Changing a minibinder against a bacterial iron-molybdenum cofactor biosynthesis protein

The target is a bacterial dinitrogenase iron-molybdenum cofactor biosynthesis domain-containing protein.

Target sequence: MAYGKALAARDRLRAYIEEAVATRGGGRVNQHFGHAREFQIYRASPEGITFMGLRRLEDAYCKDGEGEANILESIIAALQGIDLVLIAKIGDAPKGKLEGAGFNVSDEYAHDYIETAISDYYARRFGAAPRALSA

Starting minibinder: MKREYEVRLNKLFEKLALDVKNAGDNEEDKKSIIRTYIEHIRFNFPDSVLKEAVELLKKKGYPLAEEVLKELIKESQ

Computed backbone of the complex, before any changes:
Amino acid sequence: MAYGKALAARDRLRAYIEEAVATRGGGRVNQHFGHAREFQIYRASPEGITFMGLRRLEDAYCKDGEGEANILESIIAALQGIDLVLIAKIGDAPKGKLEGAGFNVSDEYAHDYIETAISDYYARRFGAAPRALSA
Amino acid sequence: MKREYEVRLNKLFEKLALDVKNAGDNEEDKKSIIRTYIEHIRFNFPDSVLKEAVELLKKKGYPLAEEVLKELIKESQ
Repeated sequence: MAYGKALAARDRLRAYIEEAVATRGGGRVNQHFGHAREFQIYRASPEGITFMGLRRLEDAYCKDGEGEANILESIIAALQGIDLVLIAKIGDAPKGKLEGAGFNVSDEYAHDYIETAISDYYARRFGAAPRALSA
Repeated sequence: MKREYEVRLNKLFEKLALDVKNAGDNEEDKKSIIRTYIEHIRFNFPDSVLKEAVELLKKKGYPLAEEVLKELIKESQ
């Protein structure tokens, strides 16, 4: 028999993930980290998935064919407070830097629908999916 | 339109206004932001709600919303 909710009451009060999603549109996780100038911000919690707005960059990490350390530091600052970065692809160096700064970074949902990716990641971490929005 | 959709749309419009404000006078950025929000509404709300949202955005000072929706529909053909 499946449980109704897997989270303990205390965990429900803190069971949220803030996600930064690199996307080129179509509602999919379909942008390379090095080309992203904008991240869509979501918050997943037991109550559902909420779109929180945008975090925009002046420059993409891979400007003029090279990744730039100063731009990466600016991206880390712009993503302050984010738990999970979802992207279609990322190079080892910037991934390592983001992980070293405390972000979880995943390309496992490349080209999936954003809400599907967020829901699946949340369910794996907390044992239950965020509540689906009802009519 | 259901009350739940109205509440969710109003929260989105607040986020849109902040994002547009942060874009300053860059019209290309403003259009890109509006496109992102219209696309988000299109994926997450019924079509009837999307049409109402575009009309509301026009009244709120975002006339580009209608143009953006037309472009998005045309691109999907």

Every structure and binding outcome here is a computed prediction, with no affinity experiment behind it.

1. S32, in the binder's second helix, only grazes target E38 and R56. Would passing over S32E mean missing a better binder? Prediction: No, binding declines steeply, and the starting sequence remains the working design. The variant cannot be placed reliably on the target. Glutamate could pair with R56, but its bulk and its repulsion of E38 may count for more.

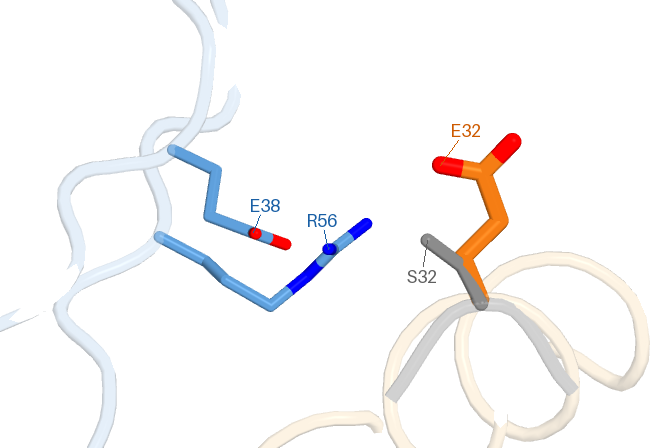
Binder change S32E beside target E38 and R56, with the old side chain gray, the new one orange and target residues blue. The close-ups each come from a single predicted structure, whose polar contacts are dashed; some don't hold up in repeat predictions, and the text doesn't count them.

2. E4, in the binder's first helix, brushes S134 and A135 at the end of the target chain. Would E4Y hurt how the binder sticks? Prediction: Yes, badly. No dependable binding arrangement emerges. The change trades a negative charge for an aromatic ring, but such faint contacts do not explain so large a loss.

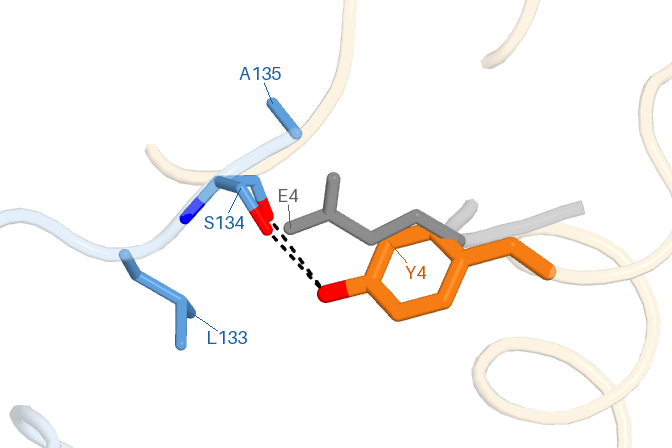
E4Y with target L133, S134 and A135.

3. R8, also in the binder's first helix, lightly touches target L133. With R8D, is binding tightened or loosened? Prediction: Tightened, and R8D joins the working design. D8 makes no lasting contact itself, but binder R3 gains a salt bridge to target E115, and binder H40 now rests against target Y42. The benefit therefore seems indirect, perhaps from a small adjustment in how the helices sit.

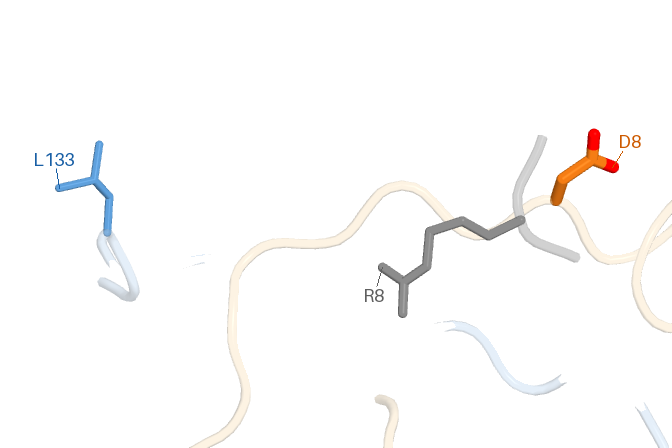
R8D with target L133.

4. T36, in the binder's second helix, hydrogen-bonds to target E38 and lies against Q40 and L54. Is T36R likely to harm binding? Prediction: Yes, severely. The variant finds no convincing fit. Although arginine complements the charge of E38, it is probably too long for a spot so close to the target's strands.

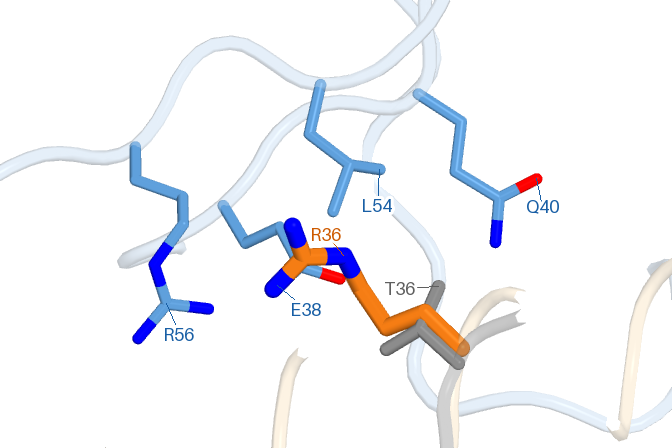
T36R, overlaid on the earlier design's pose, with target E38, Q40, L54 and R56.

5. Binder E39, on the second helix, just reaches G25 in a glycine-rich target loop. Would leaving out E39R cost us a better binder? Prediction: No, it binds far worse. Its placement becomes uncertain. In the starting design E39 hydrogen-bonds to the backbone of target G26, so this loop may prefer an acceptor, which arginine's side chain does not supply.

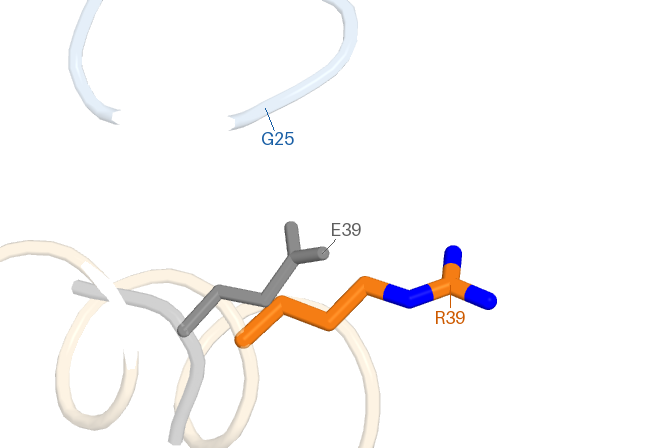
E39R with target G25.

6. D19, in the binder's first helix, touches target L54 and hydrogen-bonds to its backbone. Would D19M weaken the binder's hold? Prediction: Yes, greatly. The model settles on no trustworthy complex. Methionine might suit the greasy side chain of L54, but it cannot replace aspartate's strong backbone hydrogen bond, which probably helps position the helix.

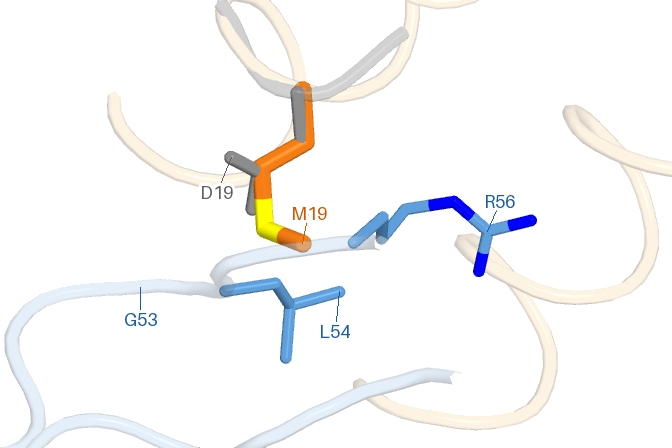
D19M, overlaid on the earlier design's pose, with target G53, L54 and R56.

7. Binder T36 offers a hydroxyl to target E38 while contacting Q40 and L54. Does T36S tighten or loosen binding? Prediction: It loosens it. Serine keeps the E38 hydrogen bond and the L54 contact but no longer meets Q40, and the bridge from binder R3 to target E115 disappears. Threonine's methyl group apparently contributes to the fit, so a hydroxyl alone is not enough.

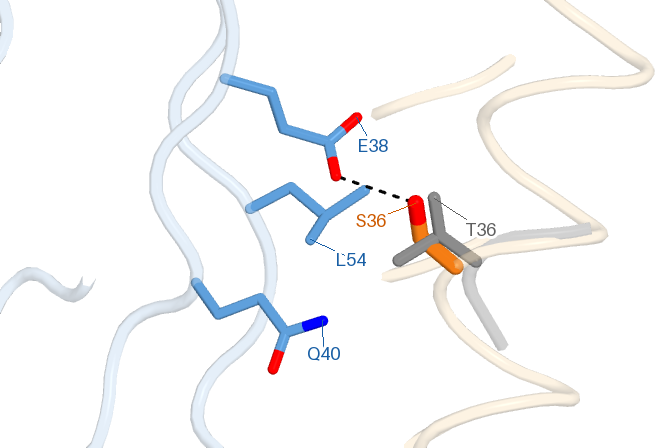
T36S with target E38, Q40 and L54.

8. H40, in the binder's second helix, nestles against target Y42 and F51. Is H40Q likely to be harmful? Prediction: Yes, very. No reliable bound structure results. Glutamine can still form hydrogen bonds, but it may cover these two aromatic rings less well than histidine's flat side chain does.

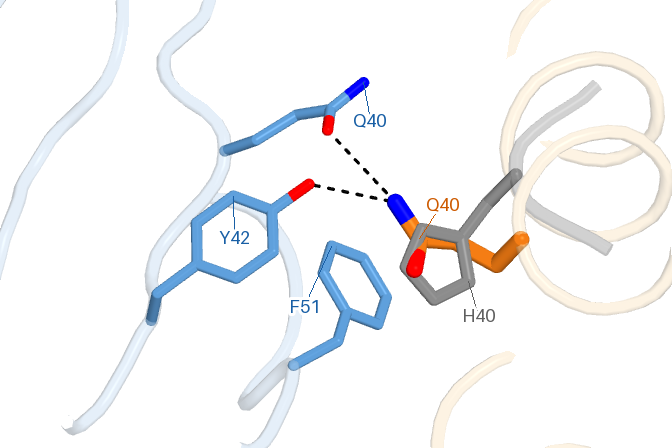
Binder change H40Q with target Q40, Y42 and F51.

9. Binder T36 sits among target E38, Q40 and L54, a partly polar and partly greasy setting. Would skipping T36L mean overlooking a better binder? Prediction: No, binding falls sharply. The variant has no well-defined seat on the target. Leucine adds bulk and removes the hydroxyl. Taken with arginine and serine, it suggests a site closely matched to threonine in size and polarity.

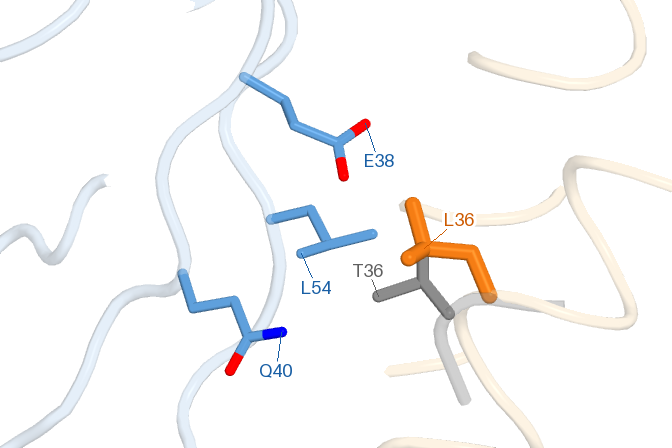
T36L with target E38, Q40 and L54.

10. F43, on the binder's second helix, leans on target G26. Would F43E hurt binding? Prediction: Yes, heavily. The complex cannot be modelled with confidence. A nonpolar side chain can lie close against a glycine loop, whereas glutamate here may have to shed water without finding a partner for its charge.

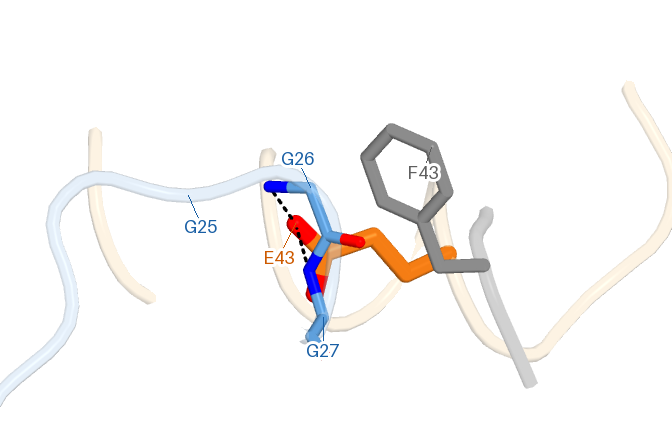
F43E with target G25, G26 and G27.

11. I33, in the binder's second helix, contacts target L54 and R56. With I33K, is the hold tighter or looser? Prediction: Much looser. No credible docking emerges. Lysine probably gives up a snug hydrophobic contact with L54 while bringing a positive charge near that of R56.

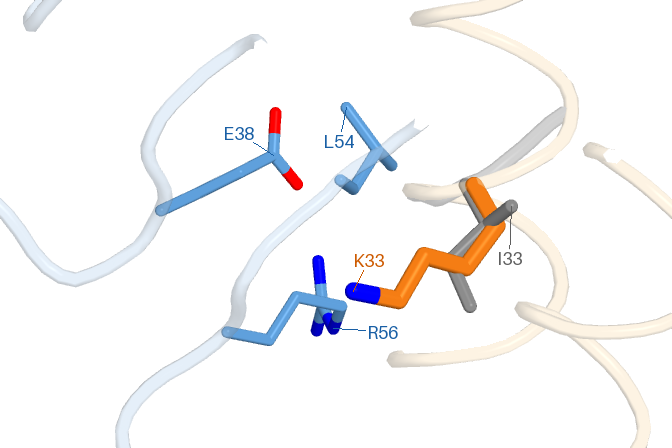
I33K, overlaid on the earlier design's pose, with target E38, L54 and R56.

12. Binder R3 forms a salt bridge with target E115, I33 lies against target L54 and R56, and E39 skims target G25. Is R3H/I33K/E39Y likely to harm binding? Prediction: Yes, seriously. The binder's position is left unresolved. I33K does comparable damage alone and could account for this, so little can be learned about the other two changes.

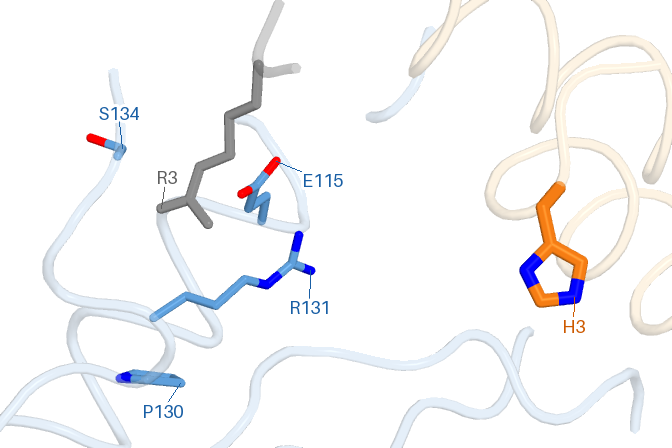
R3H, overlaid on the earlier design's pose, with target E115, P130, R131 and S134.

13. Binder F43 sets its aromatic ring against target G26. Would dropping F43I from the panel mean missing a better binder? Prediction: Yes, it binds far better, and F43I enters the working design. I43 keeps the G26 contact. Elsewhere, the backbones of binder E6 and D8 gain hydrogen bonds to those of target L133 and A135, respectively, and binder K15 gains one to the backbone of target F51. A smaller side chain that, unlike glutamate, stays nonpolar may let the whole binder settle more comfortably.

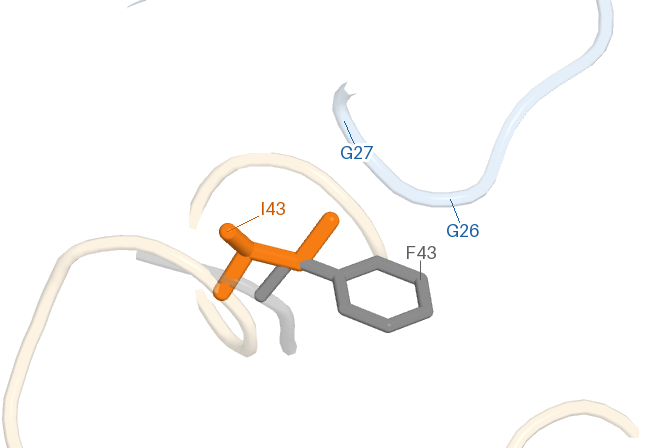
F43I with target G26 and G27.

14. In the working design, binder E39 lies against target G25 and hydrogen-bonds to the G26 backbone. Would E39D hurt how it sticks? Prediction: No, there is likely no real effect, and E39 stays. Aspartate keeps the hydrogen bond but loses the G25 contact. Binder I43 now reaches target G27, while binder K15 trades its hydrogen bond to target F51 for simple contact. The carboxylate seems to matter more than side-chain length.

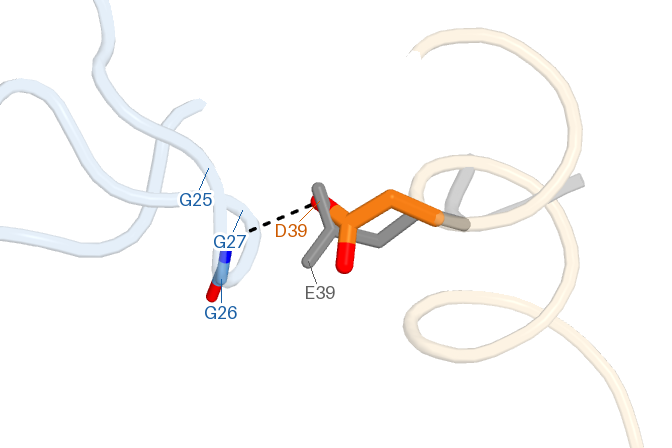
E39D with target G25, G26 and G27.

15. Binder D8 has a backbone hydrogen bond to target A135. Binder K15, on the first helix, touches target M52 and bonds to the F51 backbone, while binder H40 touches target Y42 and F51 and hydrogen-bonds to Y42. With D8R/K15P/H40R, is binding tightened or loosened? Prediction: Tightened, and all three are carried forward, restoring the original R8. The binder shifts, and its E6 and L12 lose their contacts with the target's tail. R8 only grazes target L133, but P15 fits against target M52 and G53, and binder D19 also reaches G53. R40 keeps both interactions with target Y42 and adds a salt bridge to E115. Arginine offers a flat end group and a charge that glutamine lacks, and proline a compact nonpolar surface, though it can strain a helix. Either could help, but no single change can be credited.

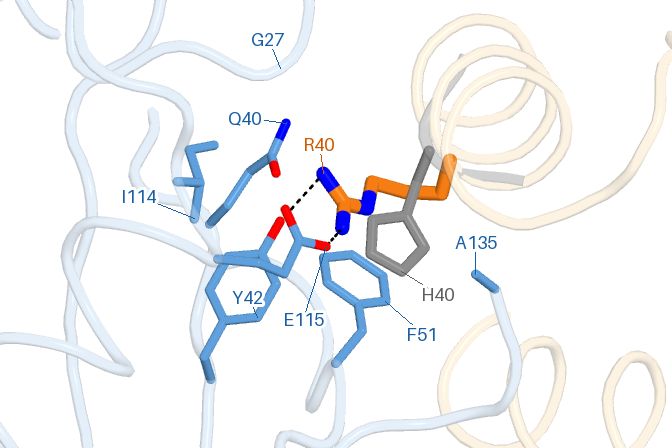
Binder change H40R with nearby target residues, including Y42, F51, I114 and E115.

16. Binder D19 now contacts target G53 and L54 and still hydrogen-bonds to the L54 backbone. Is D19I likely to be harmful? Prediction: Yes, markedly. The binder slides, putting I19 against target F51 and M52. Binder L12 leaves F51, P15 leaves M52 and G53, and binder D29 ends up near the similarly charged target E38. A new hydrogen bond from binder R8 to the target S134 backbone evidently does not compensate. As with methionine, a greasy side chain seems unable to replace the polar anchor.

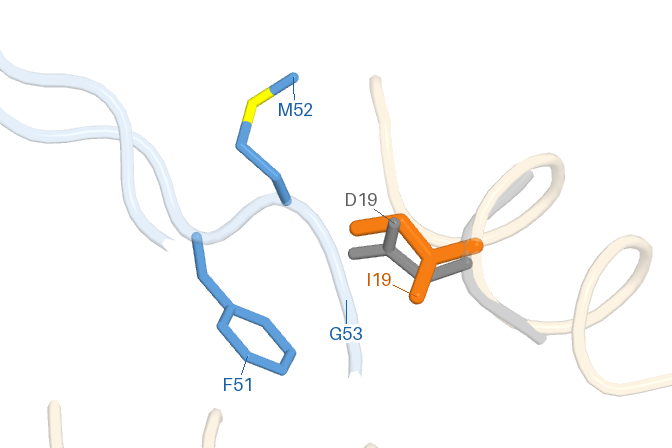
D19I, with the old binder overlaid on the new pose, beside target F51, M52 and G53.

17. Binder T36 now rests on target Q40, E39 contacts target G25 and G26, and R40 engages target Y42 and E115. Would setting aside T36I/E39T/R40I forfeit a better binder? Prediction: No, binding drops steeply. No believable complex forms in the model. The changes enlarge position 36, remove the carboxylate at 39 and rule out the salt bridge at 40. Each could contribute, and their effects cannot be separated.

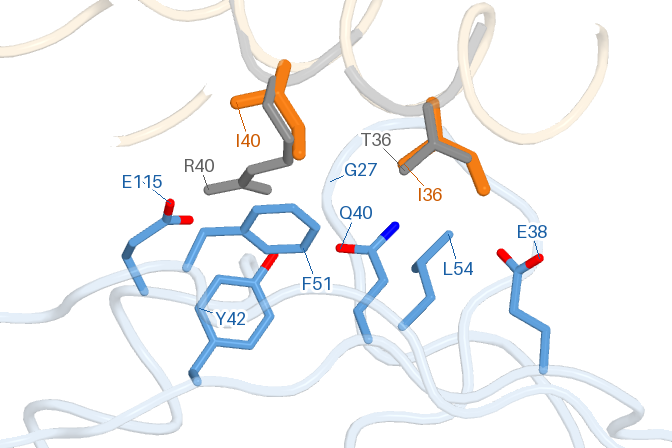
Binder changes T36I and R40I, overlaid on the earlier design's pose, with target residues including E38, Q40, Y42 and E115.

18. Binder E39 meets target G25 and hydrogen-bonds to the backbone of G26. Would E39I hurt the binder's grip? Prediction: Yes, a great deal. Isoleucine makes only glancing contact with target G26 and G27, and the hydrogen bond is gone. Since aspartate is tolerated and arginine is not, an acidic acceptor appears to be what this position needs.

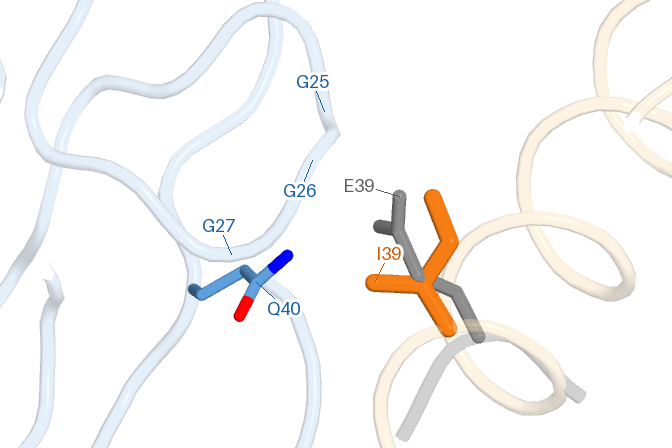
E39I with target G25, G26, G27 and Q40.

19. Binder I33 lies against target L54 and R56, E39 holds the glycine loop, and R40 spans target Y42 and E115. Does I33L/E39K/R40A tighten or loosen binding? Prediction: It loosens it drastically, so the working design stands. The variant cannot be positioned with any certainty. Reversing the charge at 39 and cutting back the side chain at 40 are plausible causes, while the milder I33L cannot be judged on its own.

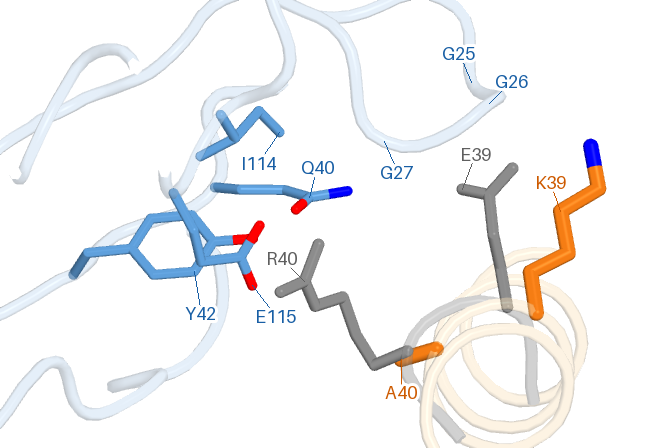
Binder changes R40A and E39K, overlaid on the earlier design's pose, with target residues including G25, G26, Y42 and E115.

The best design overall is variant 15, which differs from the start by K15P/H40R/F43I. It is predicted to bind far better than the starting design, and its interface is modelled with confidence.

Final minibinder: MKREYEVRLNKLFEPLALDVKNAGDNEEDKKSIIRTYIERIRINFPDSVLKEAVELLKKKGYPLAEEVLKELIKESQ

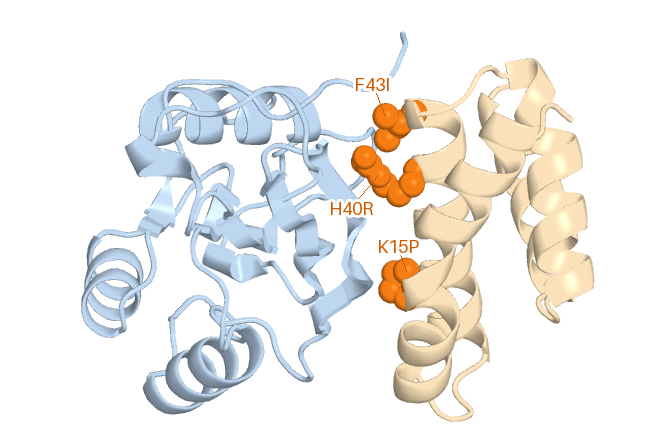
The whole final complex, with the target pale blue, the binder pale orange and side chains that differ from the start as orange spheres.

The predictions favor a binder that covers the target's F51-to-R56 strand with nonpolar side chains and secures it with polar anchors. Binder L12 and Y37 lie on F51, P15 on M52 and G53, and I33 on L54 and R56. Binder D19 hydrogen-bonds to the L54 backbone, and D29 pairs with R56. L12, D29 and Y37 are never varied, so their roles rest on modelled contacts alone.

Along the binder's second helix, the predictions favor threonine at 36 against target Q40, and glutamate or aspartate at 39 for the G26 backbone. Arginine at 40 reaches target Y42 and E115, although its support comes only from a combined change. Position 43 does best with the compact, nonpolar isoleucine, even though it is not among the final design's main contacts.

The predictions argue against greasy replacements for binder D19 or E39, positive charge at 33 or 39, glutamate at 32 or 43, glutamine at 40, and larger or smaller side chains at 36. Even lightly touching positions deserve care, as the large predicted loss with E4Y shows.